Mutating a minibinder against an ABC transporter ATPase

The target is the ATPase component of a hydroxymethylpyrimidine ABC transporter from Bacillales incertae sedis.

Target sequence, possibly one domain of the protein: MTSKAYPFGTPSFKAPSFEAPSFEAPSFEAHPFLEVRAVKKSFRDAKDGDIHLVLSSIHFTVNEGEFVTVIGPSGSGKSTLLNIIAGLLPPDEGSVWMQGERQTARAGKVAYMMQDDLLFPWQSVKRHVAMPLRIQGVGKRAAEEQAERILKTFDLIHLGDRYPKTLSGGQKQRVALARAYIQGTALLLLDEPFGRLDALTREDLQAWLETIWLKEKRTVLMVTHDIEEALFLGDRVLVLSARPARIVLDLPVPFARPRKKDVRLTEAFVAFRKTLMQALAEDTQRL

Starting minibinder sequence: MSEEDAEKRKNRRLARRLVKEAVRAVRSGLESFEFEGKRLEVNKNPGPVLLEIMKVFPELIAEIEALIEQPPGDPANADLRRLLWMLYLGQDL

Folding the sequences together gives this model.
Amino acid sequence: MTSKAYPFGTPSFKAPSFEAPSFEAPSFEAHPFLEVRAVKKSFRDAKDGDIHLVLSSIHFTVNEGEFVTVIGPSGSGKSTLLNIIAGLLPPDEGSVWMQGERQTARAGKVAYMMQDDLLFPWQSVKRHVAMPLRIQGVGKRAAEEQAERILKTFDLIHLGDRYPKTLSGGQKQRVALARAYIQGTALLLLDEPFGRLDALTREDLQAWLETIWLKEKRTVLMVTHDIEEALFLGDRVLVLSARPARIVLDLPVPFARPRKKDVRLTEAFVAFRKTLMQALAEDTQRL
Amino acid sequence: MSEEDAEKRKNRRLARRLVKEAVRAVRSGLESFEFEGKRLEVNKNPGPVLLEIMKVFPELIAEIEALIEQPPGDPANADLRRLLWMLYLGQDL
């Protein structure tokens, strides 16, 4: 019944209690895990005083356990968006919501792997991975024991006593990811995690990351400008426009998991890649 | 008191001030700040400000390491813990 048995019907007005939201309790699963709600951001250029609009009313959602990738042109504000979601940068307008609650900088619900690996030269791998727990007040021994467990899961245990200058670029990125994962937060933000690596190394790390993610699920939002990376890892791909950035495409990716490297050769993958390339190219030409 | 002890105390004071100023710069969204006549870059990527500190002021590394090793809740490392929290955990305390 559109008005239910007891609604405010015309000849027999009924209390709205039958139509009340109690027909079905608000489902926690009906709320997206993350909602970015009409987020806008500008910056003032220190050199000329001009205001540069970077994000123009960004709106999207991420479901729990979803791996969402974001692509866009260079300078489209992808890192600015992640900084706002992380609570490191306030939006000028709009808000960030997690599980139906508006989030503030003090929410503590996000792990963030920034584009720089942030590996201090005087700290061993094990101490880097333990550091988030040490900051939270976990004792040194207990934090390092947990770090050893995550390093084993990440196939990095053999690097535990090494220092950053002895690591390859790919090893540095895997250590930084392990450090983010040890926090156990449900939301993981990745900013160009493989962007500094050669193509062969990048493909190996993509397959490795999917393996880790399938073993220990997180809700993931990952920024990249590599279209094939976005399609290989993502359940959905969001496309940002050039500045001022907006969402111009939200493309579900239907490939079964686990994904094999040769998925890139399939007709479906090629068609999806073409769609993303066209969305990026069309938007760039509008300016 | 030896010259080494005096230098260590000076460096301890400078390390604490520098970390405090870095926290303020990160919270304010500044691109850079000045400390002791040198410029430190911040806003390029808020994550690496500790690495920038170590690059610009390598003589303070030992004192910053000493702050890291102090127990949680010690006021001597409060600003450092806040900076590490913002940089590693993606949130402000």

Every structure and every change in binding here is computed, with none measured in an experiment.

Imagine a candidate that differs from the starting binder, our first template, only by Y88M and D92R. How would its affinity compare?

Prediction: Lower, so the template stays. Binder Y88 rests against target M131, I135 and R179, while D92 makes a backbone hydrogen bond with target A105. The candidate cannot be placed reliably on the target. Losing the aromatic ring is a plausible cost, but it cannot be separated from the charge reversal.

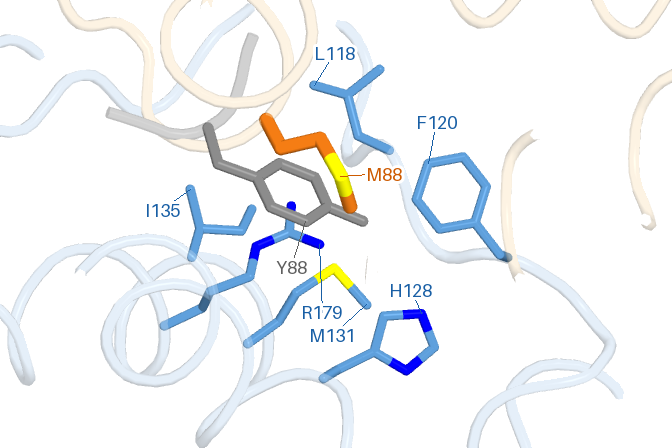
Y88M near target M131, I135 and R179, with the old side chain gray, the new one orange and target residues blue. Throughout, dashed lines are the polar contacts of just the one model drawn; only those that persist from model to model count as bonds in the text.

After L51V and E69K, does the binder hold the target more or less avidly?

Prediction: Less avidly, it seems. In the template, L51 touches target L118 and F120, and E69 forms a salt bridge with target R127. No trustworthy pose emerges for the candidate, so we can only infer that valine reaches less far or that lysine is repelled by the arginine.

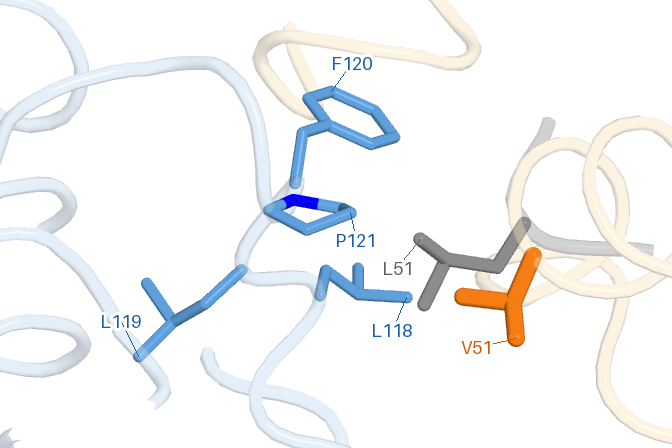
L51V near target L118 and F120, with the candidate laid onto the template's pose.

Should L89F be considered a gain-of-binding mutation?

Prediction: No, it is about neutral and is not kept. Phenylalanine meets target P132, Q136 and Q183, just as leucine does. Contacts appear elsewhere, including a hydrogen bond from binder E65 to target W122, without a clear benefit.

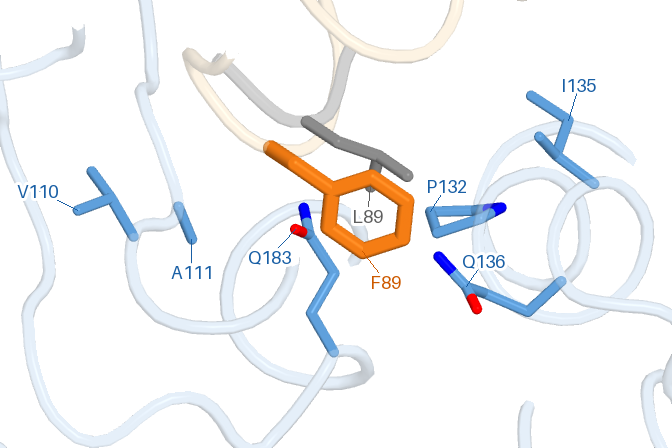
L89F beside target P132, Q136 and Q183.

Where does a candidate with P48R and L89F stand relative to the template?

Prediction: Ahead, and it becomes the template. Binder P48 only grazes target D116 and L118, whereas the long, positive R48 forms a salt bridge with D116. Binder F89 keeps target Q136 and Q183 and trades P132 for I135 and T185. Since L89F alone is neutral, the arginine probably supplies the gain, by itself or together with the ring.

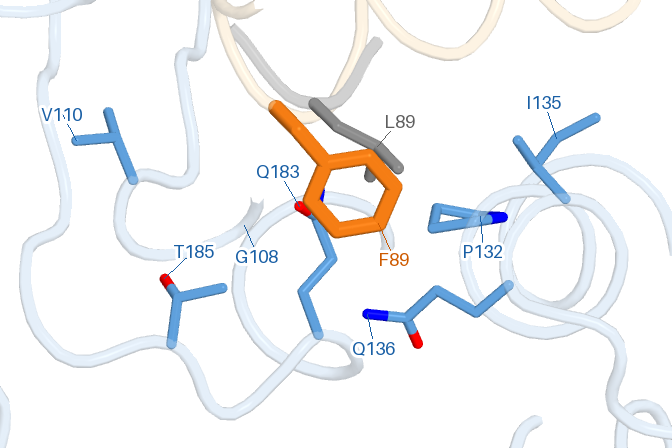
L89F among target I135, Q136, Q183 and T185.

Claim: a candidate with L51M and E69S binds about as well as the template. True or false?

Prediction: False; it binds worse. Binder M51 keeps target L118 but loses F120. Binder E69, paired in this template with target K140, gives way to a serine that just brushes target Q123, and the pose shifts. Either the poorer hydrophobic fit or the missing charge could be responsible.

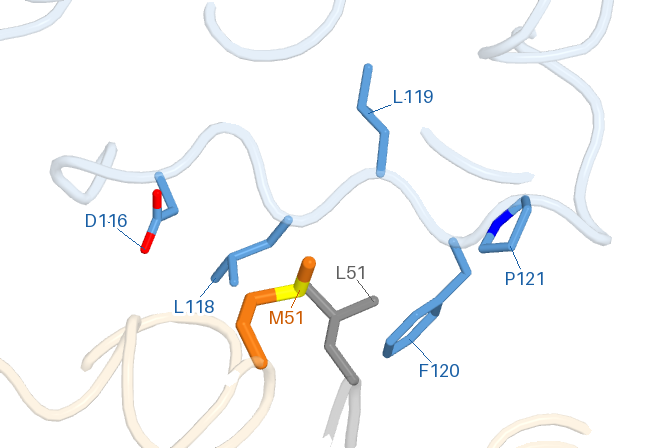
L51M near target L118, F120 and P121.

Suppose Y88L is the only change to the template. How would affinity compare?

Prediction: Lower. Leucine still reaches target M131 and R179, but the contacts with target P132 and I135 disappear, as does a backbone hydrogen bond to target Y112. This suggests that being hydrophobic is not enough here, and that the site suits tyrosine's longer, flatter side chain.

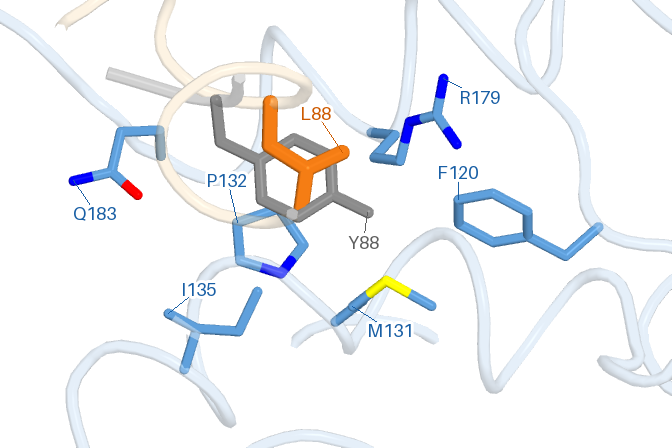
Y88L beside target M131, P132, I135 and R179.

With I61M and L84S, is the target bound more or less avidly?

Prediction: Far less avidly. Binder position 61 still touches target W122, and position 84 still touches target I135. The losses lie elsewhere, including binder I68 against target M131 and the bridge from binder E69 to target K140. A small, polar serine may support the hydrophobic interface poorly, though the methionine could share the blame.

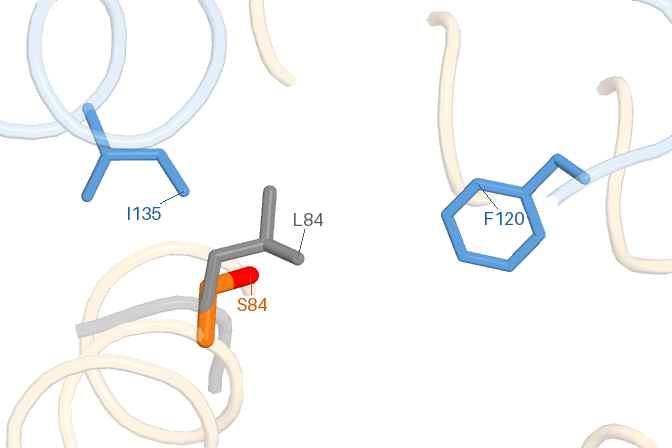
L84S near target F120 and I135.

Does M54Y count as a gain-of-binding mutation?

Prediction: Yes, it gains binding and joins the template. Tyrosine lies against target P121 and W122, as methionine does, and its flat ring may fit those cyclic side chains better. Binder E65 also gains hydrogen bonds to target W122 and Q123 and a salt bridge with R127, while binder E69 lets go of target K140. Part of the benefit may therefore be indirect.

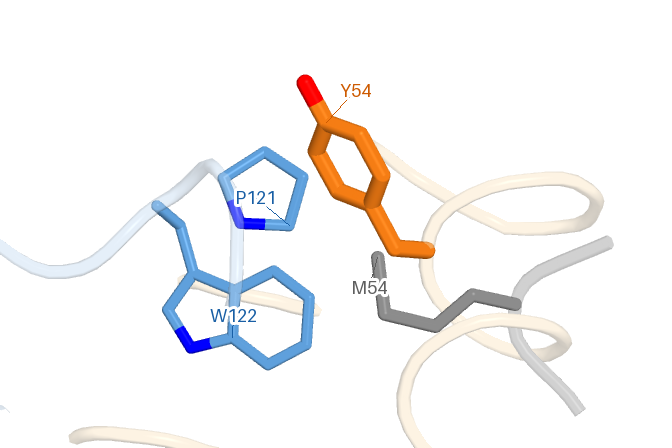
M54Y beside target P121 and W122.

Where does Q70T place the binder relative to the template?

Prediction: Behind. Neither residue at this loop position has a lasting contact with the target. Elsewhere, binder R81 loses its packing with target I135, and binder L84 parts from target F120 and M131, while other contacts form. Nothing at the mutated site explains the result.

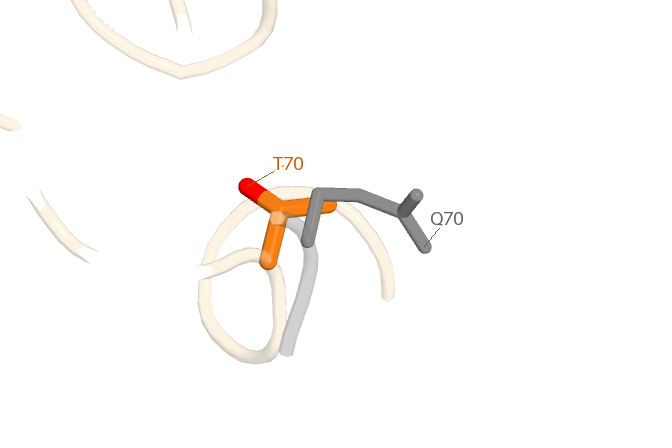
Q70T, with no target residue close enough to be drawn.

Claim: the Y88R candidate and the template bind about equally. True or false?

Prediction: False; the candidate binds far worse. Arginine leaves the tyrosine's site among target M131, P132, I135 and R179 and only skims target L88, Y112 and M114. The binder's neighboring F89 also loses target Q136 and Q183. A positive charge probably sits badly in a largely hydrophobic site that already contains an arginine.

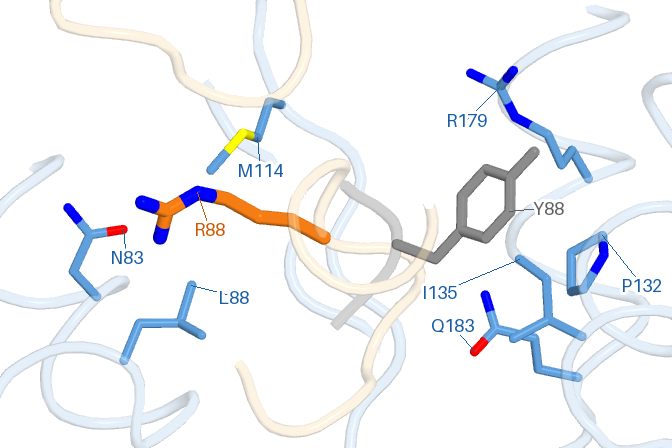
Y88R with target L88, M114, P132, I135 and R179.

Picture the template with Y54A and Q91K. How would its affinity change?

Prediction: It falls. Alanine is too short to keep hold of target P121 and W122. Binder Q91 hydrogen-bonds to the backbone of target A105 and A107 and leans on R106, whereas lysine touches target G87 instead. Both mutations remove interactions, so either could account for the drop.

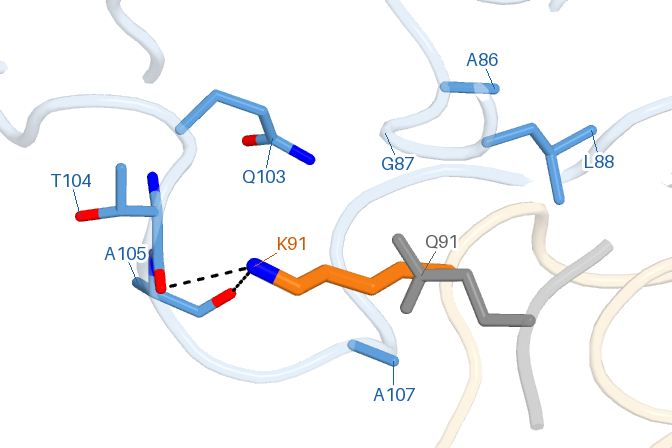
Q91K near target G87, A105 and A107.

After E65L and E69Q, does the binder bind more or less avidly?

Prediction: Much less avidly. Binder E65 hydrogen-bonds to target W122 and Q123 and pairs with R127, but leucine retains only the packing against W122. Binder E69 now bridges to target R127 and R134, while glutamine hardly reaches R134. The likely lesson is that this positive patch needs a negative partner, though the two mutations are not tested separately.

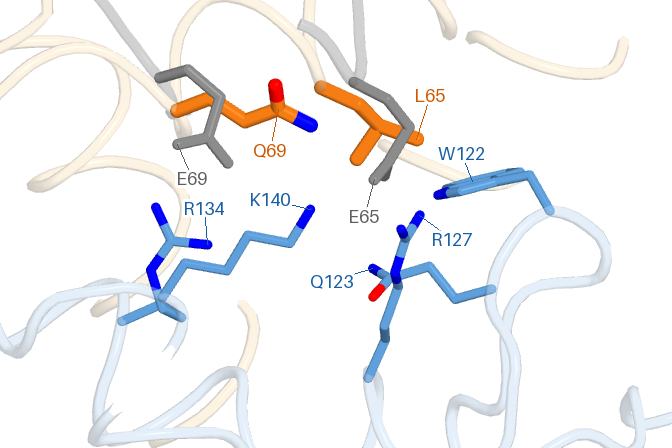
E65L and E69Q near target W122, Q123, R127 and R134.

Should the pair L84F and F89Y be considered a gain of binding?

Prediction: No, binding is about the same, and the template stays. Binder F84 covers target F120, M131 and I135, as leucine does. Binder Y89 keeps target Q183, exchanges G108 for T185, and hydrogen-bonds to Q136 where phenylalanine packs against it. The pair may be tolerated because one position stays hydrophobic and the other aromatic.

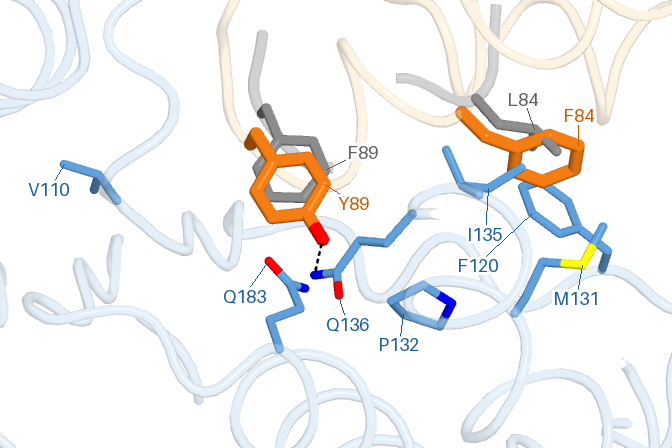
F89Y and L84F among target F120, M131, I135, Q136 and Q183.

Where does a candidate carrying G90V and Q91W stand against the template?

Prediction: Behind it. Binder G90 scarcely meets target L88, while valine rests on target A107. Tryptophan settles against target L88 but gives up glutamine's hydrogen bonds to the backbone of target A105 and A107. Binder Y88 also loses target M131. Added bulk seems a poor exchange for those bonds, or perhaps for glycine's flexibility.

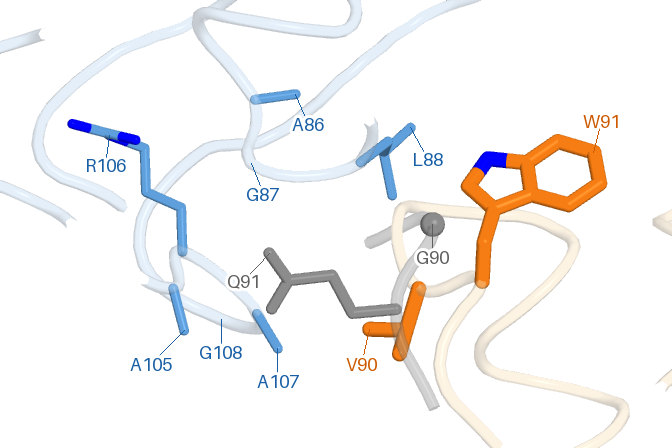
G90V and Q91W near target L88, A105, R106 and A107.

Claim: L60A with L93F leaves binding about equal to the template's. True or false?

Prediction: False; the candidate binds better, and both mutations enter the template. Binder position 60 has no stable target contact before or after. Binder L93 has none either, and F93 only brushes target R106. Meanwhile binder L84 loses target F120. These contacts do not explain the gain, and neither mutation can be credited alone.

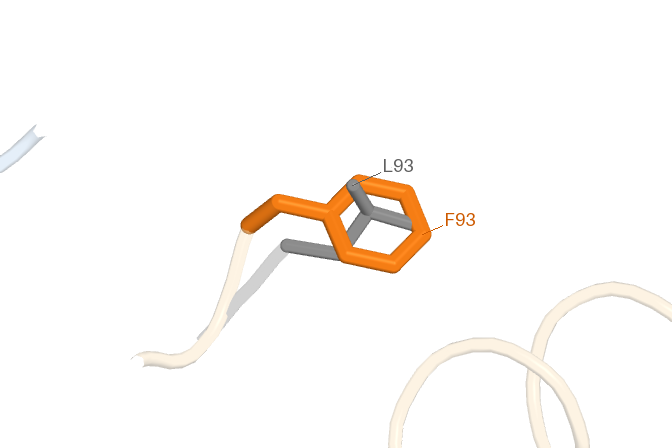
L93F, with no target residue near enough to be drawn.

Imagine changing the template only by Y54L and Y88M. How would affinity compare?

Prediction: Far lower. Binder L54 keeps target W122 but swaps P121 for F120. Binder M88 keeps target M131 and adds F120, but loses P132, I135 and R179. The pose shifts, breaking binder E65's hydrogen bonds and bringing binder K44 and R48 near the like charges of target R243 and R196. One or both tyrosines may help hold the binder in position.

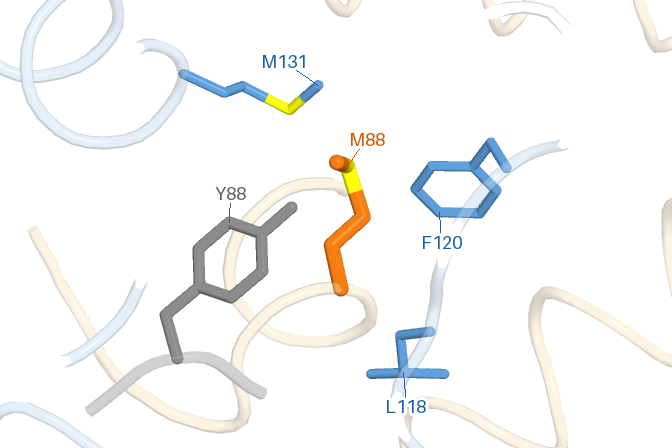
Y88M near target L118, F120 and M131, with the old binder laid onto the new pose.

Do I68V and F89M make the binder more or less avid?

Prediction: Less avid, it seems. Binder position 68 moves from target M131 to I135. At binder position 89, methionine keeps target Q183 and picks up P132 but loses Q136 and T185. Binder L87 also parts from target L118. The shorter valine, the missing ring or both may loosen the fit.

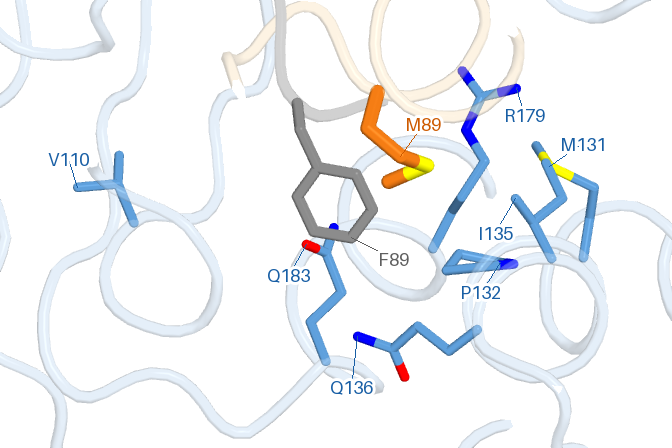
F89M beside target P132, Q136 and Q183.

The best design carries P48R, M54Y, L60A, L89F and L93F. It is predicted to bind far better than the starting binder, and its interface is modelled with confidence.

Final sequence: MSEEDAEKRKNRRLARRLVKEAVRAVRSGLESFEFEGKRLEVNKNPGRVLLEIYKVFPEAIAEIEALIEQPPGDPANADLRRLLWMLYFGQDF

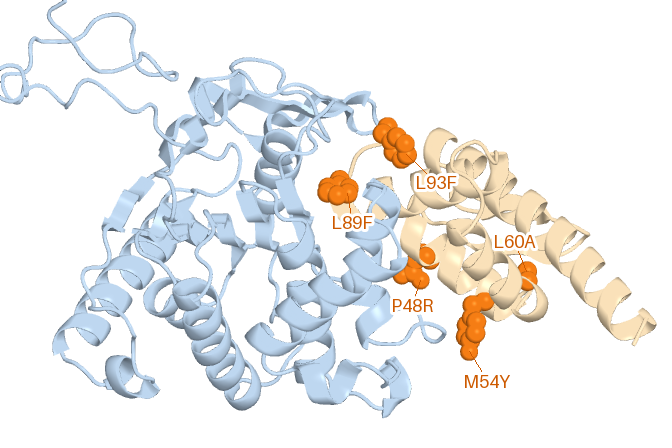
The whole final complex, with the target pale blue, the binder pale orange and side chains that differ from the start as orange spheres.

For this target, the predictions favor a hydrophobic binding face with well-placed aromatic rings. The clearest preferences are tyrosine at binder position 88, against target M131, P132, I135 and R179, and tyrosine at 54, against target P121 and W122. Position 89, by target Q136 and Q183, appears more permissive: leucine and phenylalanine perform alike, and tyrosine is tolerated alongside F84.

Around these, binder L50, L51 and L87 cover target F120, and binder I61 meets target W122. Binder I68, L84 and W85 cover the patch around target M131 and I135. The predictions favor keeping these side chains large and hydrophobic, though the evidence comes from paired mutations or from contacts alone.

Among polar residues, they favor glutamates at binder positions 65 and 69, facing target R127 and R134, and glutamine at 91, bonding to the backbone of target A105 and A107. Arginine at 48 appears helpful, although its salt bridge with target D116 is not among the final design's steady contacts. Binder A60 and F93 are favored as a pair, for no evident structural reason.

The predictions argue against shrinking or charging binder position 88, and against combinations that remove the glutamates, put a small polar residue at 84 or replace Q91. Even a position away from the target, such as binder Q70, can carry a predicted cost when changed.